# Side-chain swaps in a nanobody against a bacterial thioesterase domain-containing protein

The starting design was a nanobody modeled with all three CDRs against the strands and adjoining loops of a bacterial thioesterase domain-containing protein. All structures here were predicted, and the binding outcomes were computed from them rather than measured.

Target: MFARDRFAALAGVEIVEAGKGYCTARLVIEERHLNAANVIQGGAIFTLADLAFAVASNSHGQLALAINANISFLRGESTGTLYAVATEVAEPKRIGAYDVLVTAEGGEIVARFTGVVYRKKTRIDAGDTPPAAS

Starting nanobody: EVQLQESGGGLVQAGGSLRLSCAASGRTLQIYTVGWFRQAPGKEREFVAEIKAGRNKTYYADSVKGRFTISRDNAKNTVYLQMNSLKPEDTAVYYCAALLVHKKEYAYWGQGTQVTVSS

Predicted structure:
């Protein structure tokens, strides 16, 4: 469980559902998330996607450390809820690859995120040690 | 805005197999739970199988469990229904449908493909 991610909690990111290789997270947009142009700050979107990625990538019981993350911001939003859907692209033993799509309420793609992790042999308990942010 | 197109239906004898495809355009199926439903003449549409958004977690109606397999290929933006050991009772129009990951009801439907199983 990633309830101890203090930065994601500060941003207001919540886990909706998680499973092996999978996570859906959400962020309700509030005024504190908006940039000077009154659209959601890219850092908030990144934090949402990154939490979903971390949860999904650490879902196999091994510590997974991010070694790469990339985000493309495709649409600005000012209100409503964003959802990040992390899915596992491949499950090699050492390198895991994940796609995260960030969507608005109606499914419009707000951002695309990709991340890669290195899997260590170290076992983890849910919620005890969150993985390094990408 | 996701658009769904079924294919792979046809006439097959009992005990045979068919694979249905549900190809999507407009949006990636990664963010959708995809389901297969079927409707025989004079009957209500019934659930057949679904595969959850973003993962390979699947559910099946009791009547098809063990015989049908749903799968997802995100690279091809396509969901498949492999139907084995077909019975005349499986005769129906088969529809694929999509449910956006955070919604509660299937909102996007294909046009359907006919499956006819002869005895």

Numbering is sequential along each chain, with no antibody scheme. In CDR1, Q30 and I31 covered target V85, T87, L101 and T103, while R27 hydrogen-bonded to the backbone of target G107. In CDR2, R55 engaged target E17 and Y22. In CDR3, L100 lay against target G106 and G107, V101 against target V85, and H102 against target Y83 and E105, with K103 salt-bridged to that same glutamate.

1. Modeling suggested that T28->H, G54->W and H102->K together greatly loosened binding compared with the start. No reliable pose emerged. The swaps enlarged two residues that had only grazed the target and removed the ring against target Y83, so either crowding or lost packing could have been responsible.

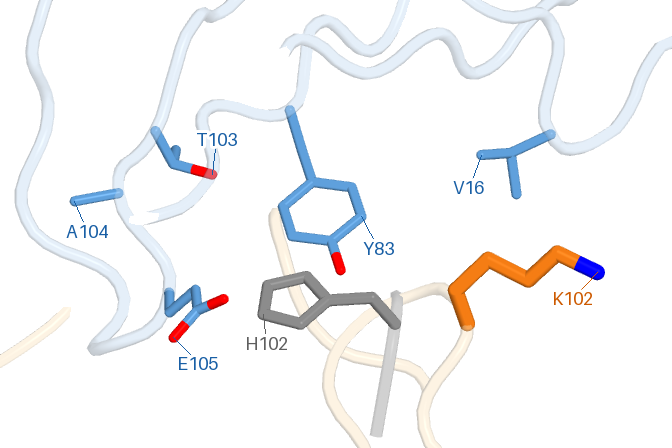
Binder H102->K near target Y83 and E105, with the old side chain gray, the new one orange and target residues blue. The close-ups each come from a single predicted structure, whose polar contacts are dashed; the discussion ignores those that don't recur across predictions.

2. The H102->W variant looked like a better binder in the prediction and became the best design so far. Tryptophan kept the packing on target Y83 and E105 and the hydrogen bond to the E105 backbone, and also reached target V85. The larger ring probably covered this hydrophobic patch more fully. The pose shifted too, and binder R55 lost its hold on target E17 and Y22.

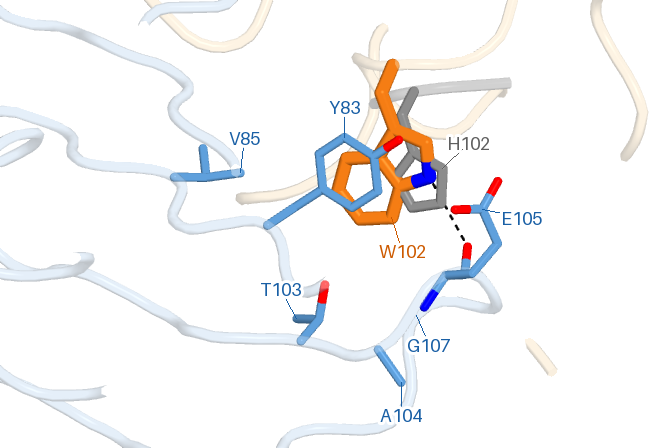
Binder H102->W beside target Y83, V85 and E105.

3. The variant with Q30->F, K57->S and W102->H was one to drop, with far weaker predicted binding. Binder Q30 had hydrogen-bonded to target T87 and the backbone of target V85 and D99, while K57 in CDR2 had rested on target Y22. With the tryptophan also gone and no credible pose to inspect, the blame could not be divided.

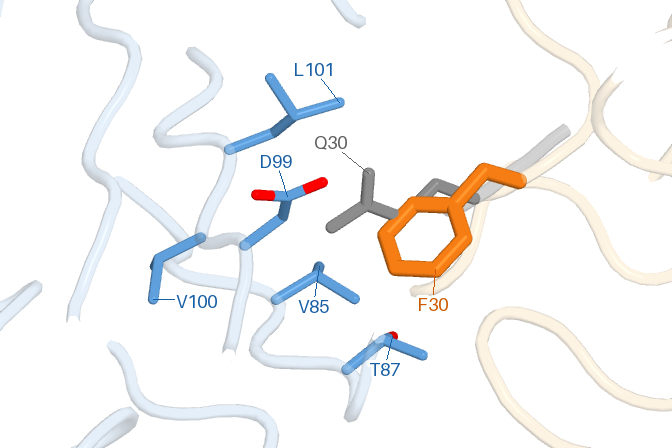
Binder Q30->F near target V85, T87 and D99.

4. The model indicated that W102->S with K103->N bound much more loosely than the best design so far. Its placement was uncertain. Serine has no ring to cover target Y83 and V85, and asparagine no charge to pair with target E105, so CDR3 plausibly lost much of its grip.

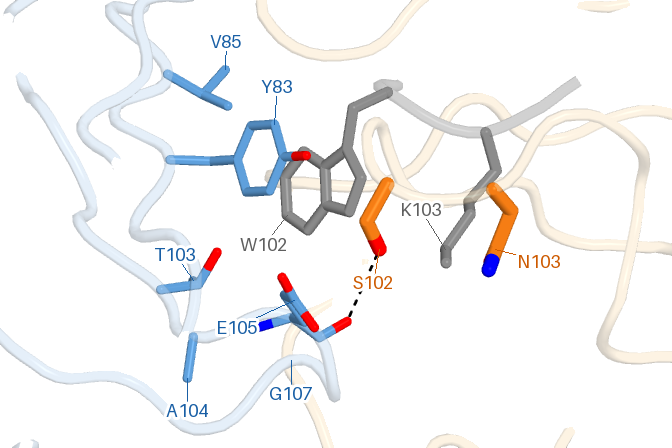
Binder W102->S and K103->N near target Y83, V85 and E105.

5. The R27->K, R55->G variant came out as a worse predicted binder and was set aside. Binder R27 had hydrogen-bonded to the backbone of target G106 and packed against target G107, a loop that lysine merely brushed. Glycine at binder position 55 lost the hydrogen bond to the backbone of target E88. Arginine's flat guanidinium may suit the exposed glycine loop, though neither swap was tested alone.

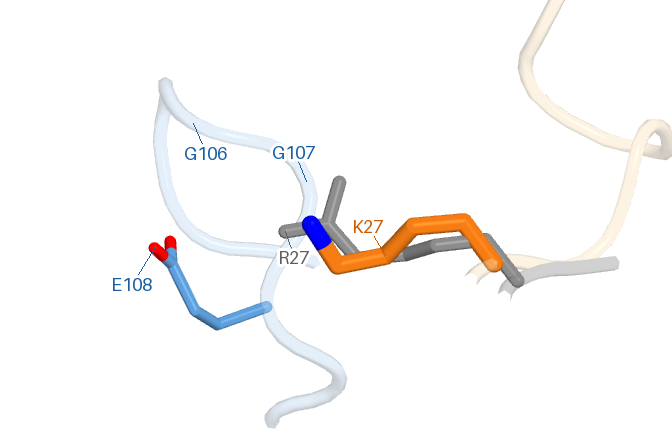
Binder R27->K beside target G106, G107 and E108.

6. Pairing Q30->S with L100->P gave a variant to discard, computed to bind far worse. No dependable complex was found. Serine is probably too short to reproduce glutamine's hydrogen bonds across the target strands, and proline may have distorted CDR3 where leucine had lain against target G106.

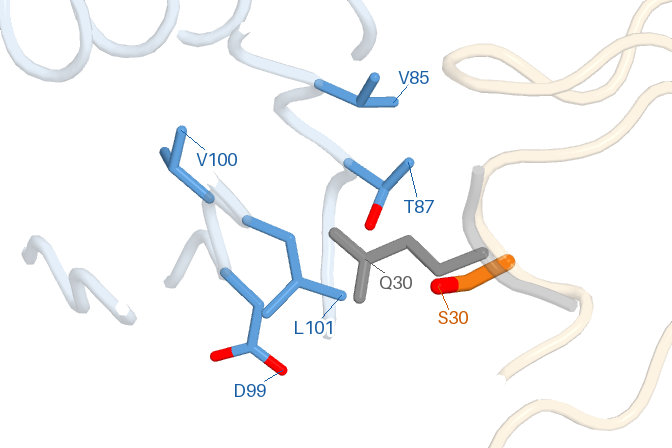
Binder Q30->S, overlaid on the earlier pose, near target V85, T87 and D99.

7. Modeling suggested that R27->N, T28->I and K57->V sharply weakened binding. The original side chains had touched the target's glycine loop, L101 and Y22, respectively, but the variant could not be placed with confidence. Shorter side chains at binder positions 27 and 57 may have fallen short of their partners.

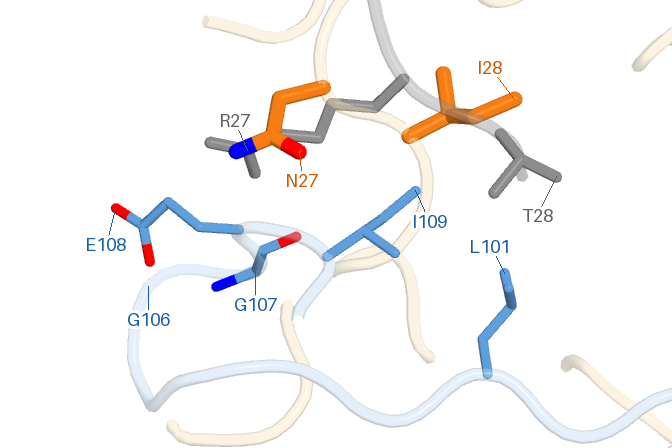
Binder R27->N and T28->I, overlaid on the earlier pose, near target L101, G106 and G107.

8. The K57->R variant looked neither better nor worse in the prediction, so lysine stayed. Arginine kept the packing on target Y22 and added a salt bridge to target E17, while binder A53 also settled against that tyrosine. The new contacts brought no evident gain, perhaps because an exposed salt bridge barely repays the cost of shedding water.

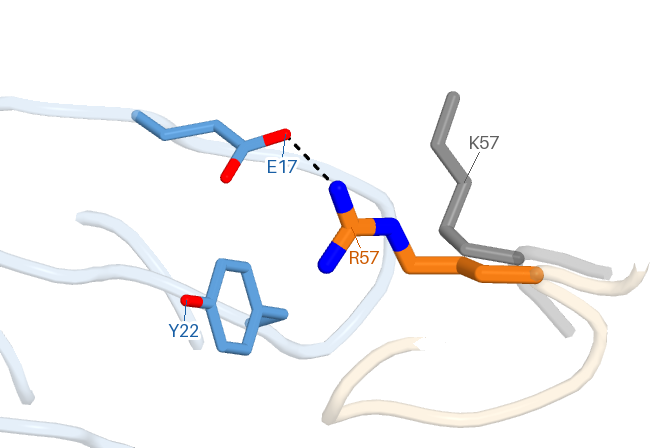
Binder K57->R with target E17 and Y22.

9. Q30->F on its own was dropped, being predicted to bind far worse. It left no trustworthy pose, so this swap would have been enough to sink variant 3. Although target V85 and L101 are hydrophobic, the site also offers the hydroxyl of target T87 and polar backbone groups. Phenylalanine cannot make glutamine's hydrogen bonds to them and may also have been too bulky.

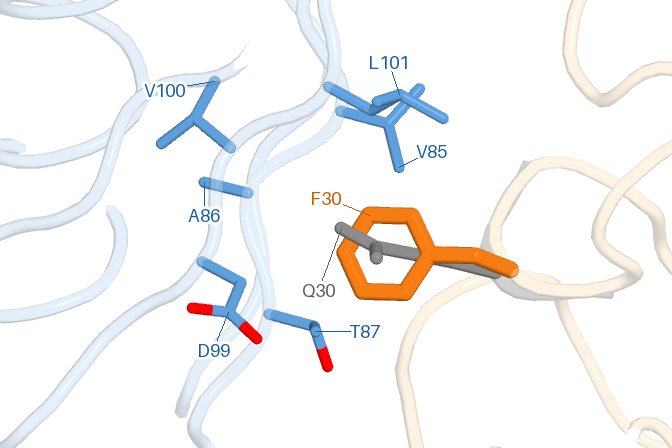
Binder Q30->F among target V85, T87, D99 and L101.

10. The modeled complex suggested that R55->K with K103->R tightened binding, and both joined W102 in the best design so far. Binder K55 gave up the hydrogen bond to the backbone of target E88 and found no lasting partner. Binder R103 hydrogen-bonded to the backbone of target E105 in place of lysine's salt bridge. These contacts do not readily explain the gain.

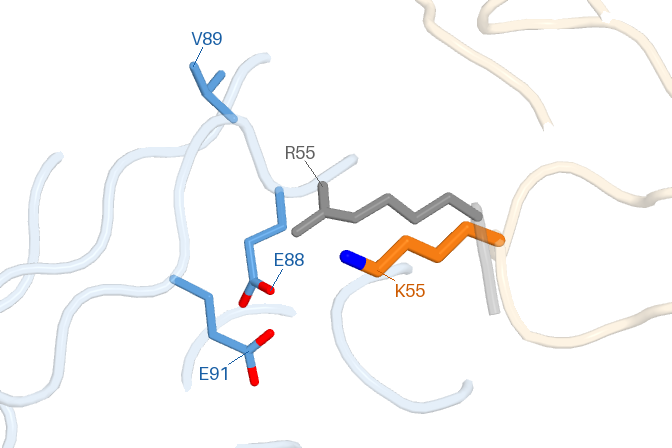
Binder R55->K near target E88, V89 and E91.

11. With R27->Y, I31->T and K52->R, the nanobody looked like a much poorer binder in the model. It found no convincing pose. Binder I31 had nestled among target V85, L101, T103 and G107, where a smaller, polar threonine would presumably fit less well. Losing binder R27 could also have mattered, whereas binder K52 had only skimmed target E17.

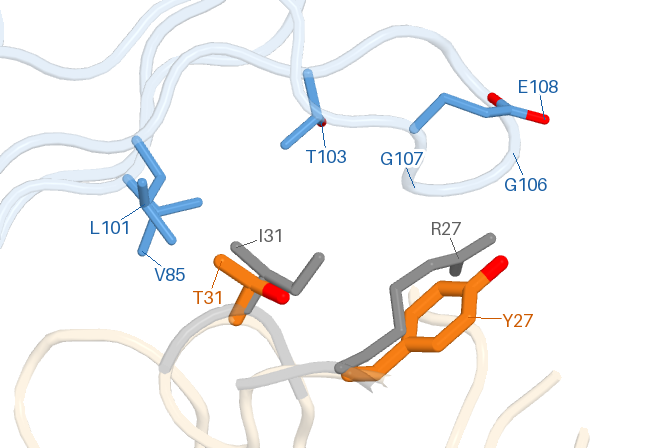
Binder I31->T and R27->Y, overlaid on the earlier pose, near target V85, L101, T103 and G107.

12. The I31->T, R103->H variant was discarded, with much weaker binding expected. Its pose was unresolved. A second failure involving threonine cast suspicion on binder position 31, but histidine may also have been too short to reach the backbone of target E105 as arginine had.

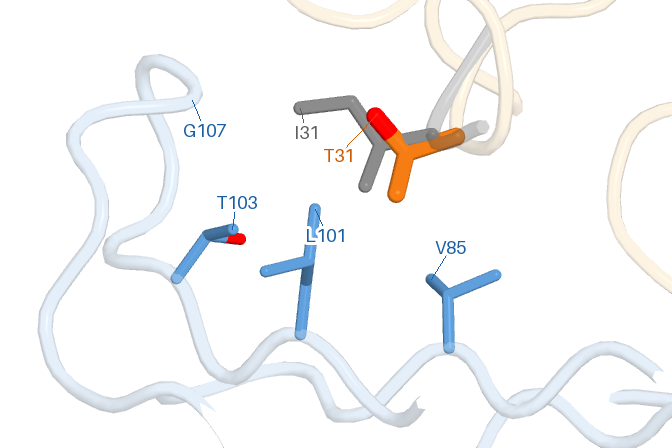
Binder I31->T, overlaid on the earlier pose, among target V85, L101, T103 and G107.

13. The model indicated that N56->G, K57->S and W102->H greatly loosened binding. No firm placement was obtained. Binder N56 had scarcely met target K20, so the likelier costs were lost packing on target Y22 and the reversal of the helpful tryptophan swap, although glycine might also have made CDR2 floppier.

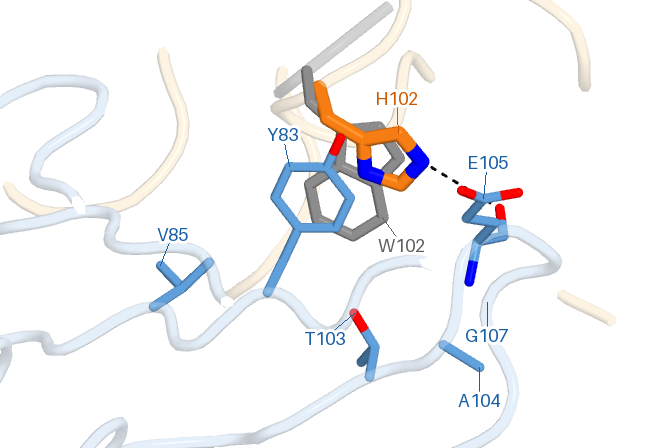
Binder W102->H near target Y83, E105 and G107.

14. The variant carrying Q30->R, L100->I and R103->V looked far worse in predicted binding than the best design so far. It replaced the glutamine bonded to the target strands and the arginine bonded to target E105, and introduced beta-branching beside target G106 and G107. Without a reliable pose, any of these could have been the cause.

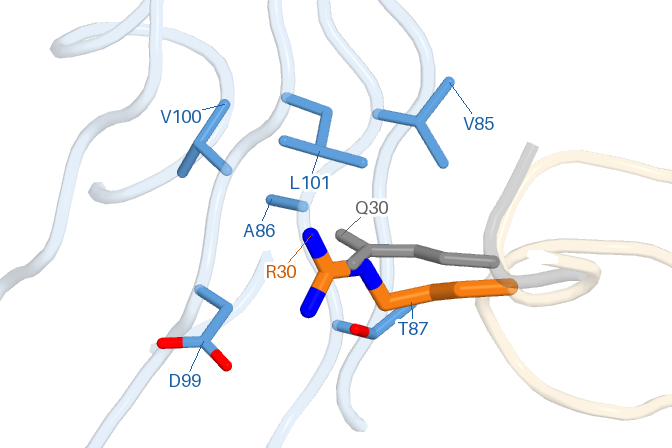
Binder Q30->R, overlaid on the earlier pose, near target V85, T87 and D99.

15. The A53->L, K57->R, A107->D variant was a keeper, predicted to bind better, and all three swaps were carried forward. Leucine packed against target Y22 and T87, which alanine had hardly reached, and arginine again paired with target E17. Binder D107 made no persistent target contact. Elsewhere, binder K55 gained packing and a backbone-to-backbone hydrogen bond with target K20, plus a salt bridge to target E91. Binder Q30 lost its bonds to the target backbone and its packing on target T87. Since K57->R had been neutral in an earlier background, leucine is a tempting explanation, but it was never isolated.

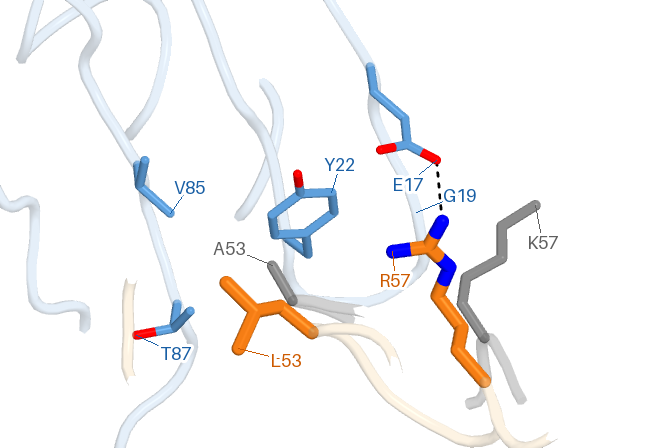
Binder A53->L and K57->R with target E17, Y22 and T87.

16. The modeled complex suggested that R27->A, L53->Q and G54->D loosened binding, so none was kept. Alanine let go of the target's glycine loop, and glutamine held target T87 but not Y22, which the aspartate now touched. Binder Q30 picked up packing on target L101, but binder K55 lost target K20 and E91. Adding negative charge near an acidic surface may have compounded the losses.

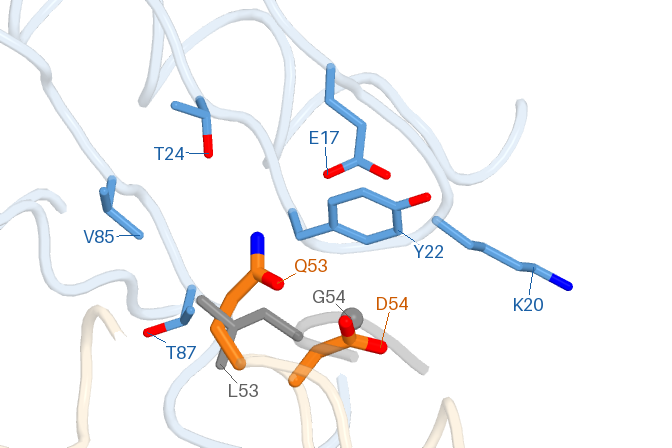
Binder L53->Q and G54->D near target K20, Y22 and T87.

17. The R27->Y, G54->R variant looked like a far worse binder in the prediction. It gave no well-defined complex. Tyrosine may not have reproduced arginine's bond to the backbone of target G106, and a long side chain at binder position 54 may have crowded target K20 and Y22 or strained CDR2.

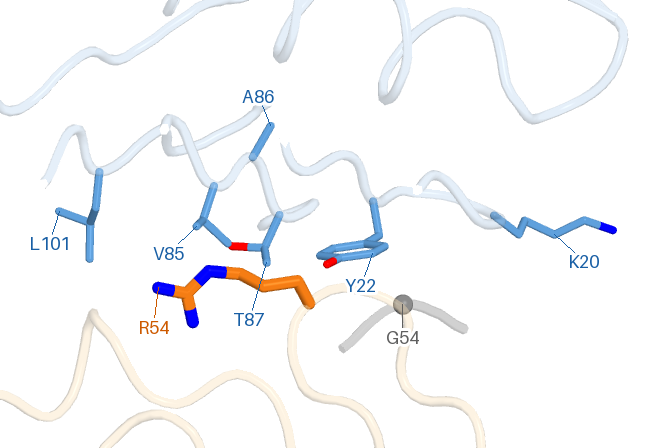
Binder G54->R, overlaid on the earlier pose, near target K20, Y22 and T87.

The best design overall was variant 15, carrying A53->L, R55->K, K57->R, H102->W, K103->R and A107->D. It was predicted to bind far better than the start, with a confidently modeled interface.

Final nanobody: EVQLQESGGGLVQAGGSLRLSCAASGRTLQIYTVGWFRQAPGKEREFVAEIKLGKNRTYYADSVKGRFTISRDNAKNTVYLQMNSLKPEDTAVYYCAALLVWRKEYDYWGQGTQVTVSS

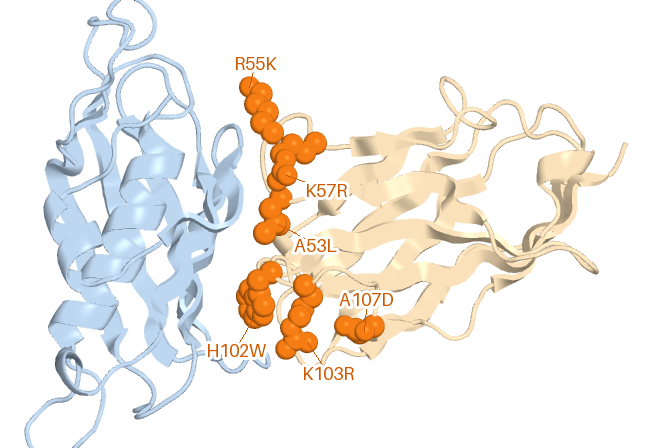
The whole final complex, with the target pale blue, the binder pale orange and side chains that differ from the start as orange spheres.

The predictions favor a binder that covers the hydrophobic patch around target Y83, V85 and L101 and hydrogen-bonds along its rim. The clearest preferences, each from a single swap, were tryptophan over histidine at binder position 102 and glutamine over phenylalanine at position 30. That glutamine still bonded to target T87 in the final model, while binder I31, L100 and V101 supplied aliphatic packing.

Around that center, on the weaker evidence of combined swaps, the models favor arginines at binder positions 27 and 103 to reach the backbone of the target's E105 to G107 loop. In CDR2 they favor L53 against target Y22 and T87, with K55 and R57 facing target E91 and E17, although an added salt bridge did not guarantee a gain. They argue against shrinking binder W102, replacing Q30 or R27, making I31 polar, or putting bulk or charge at G54, with the caution that the last three positions were only ever changed alongside others.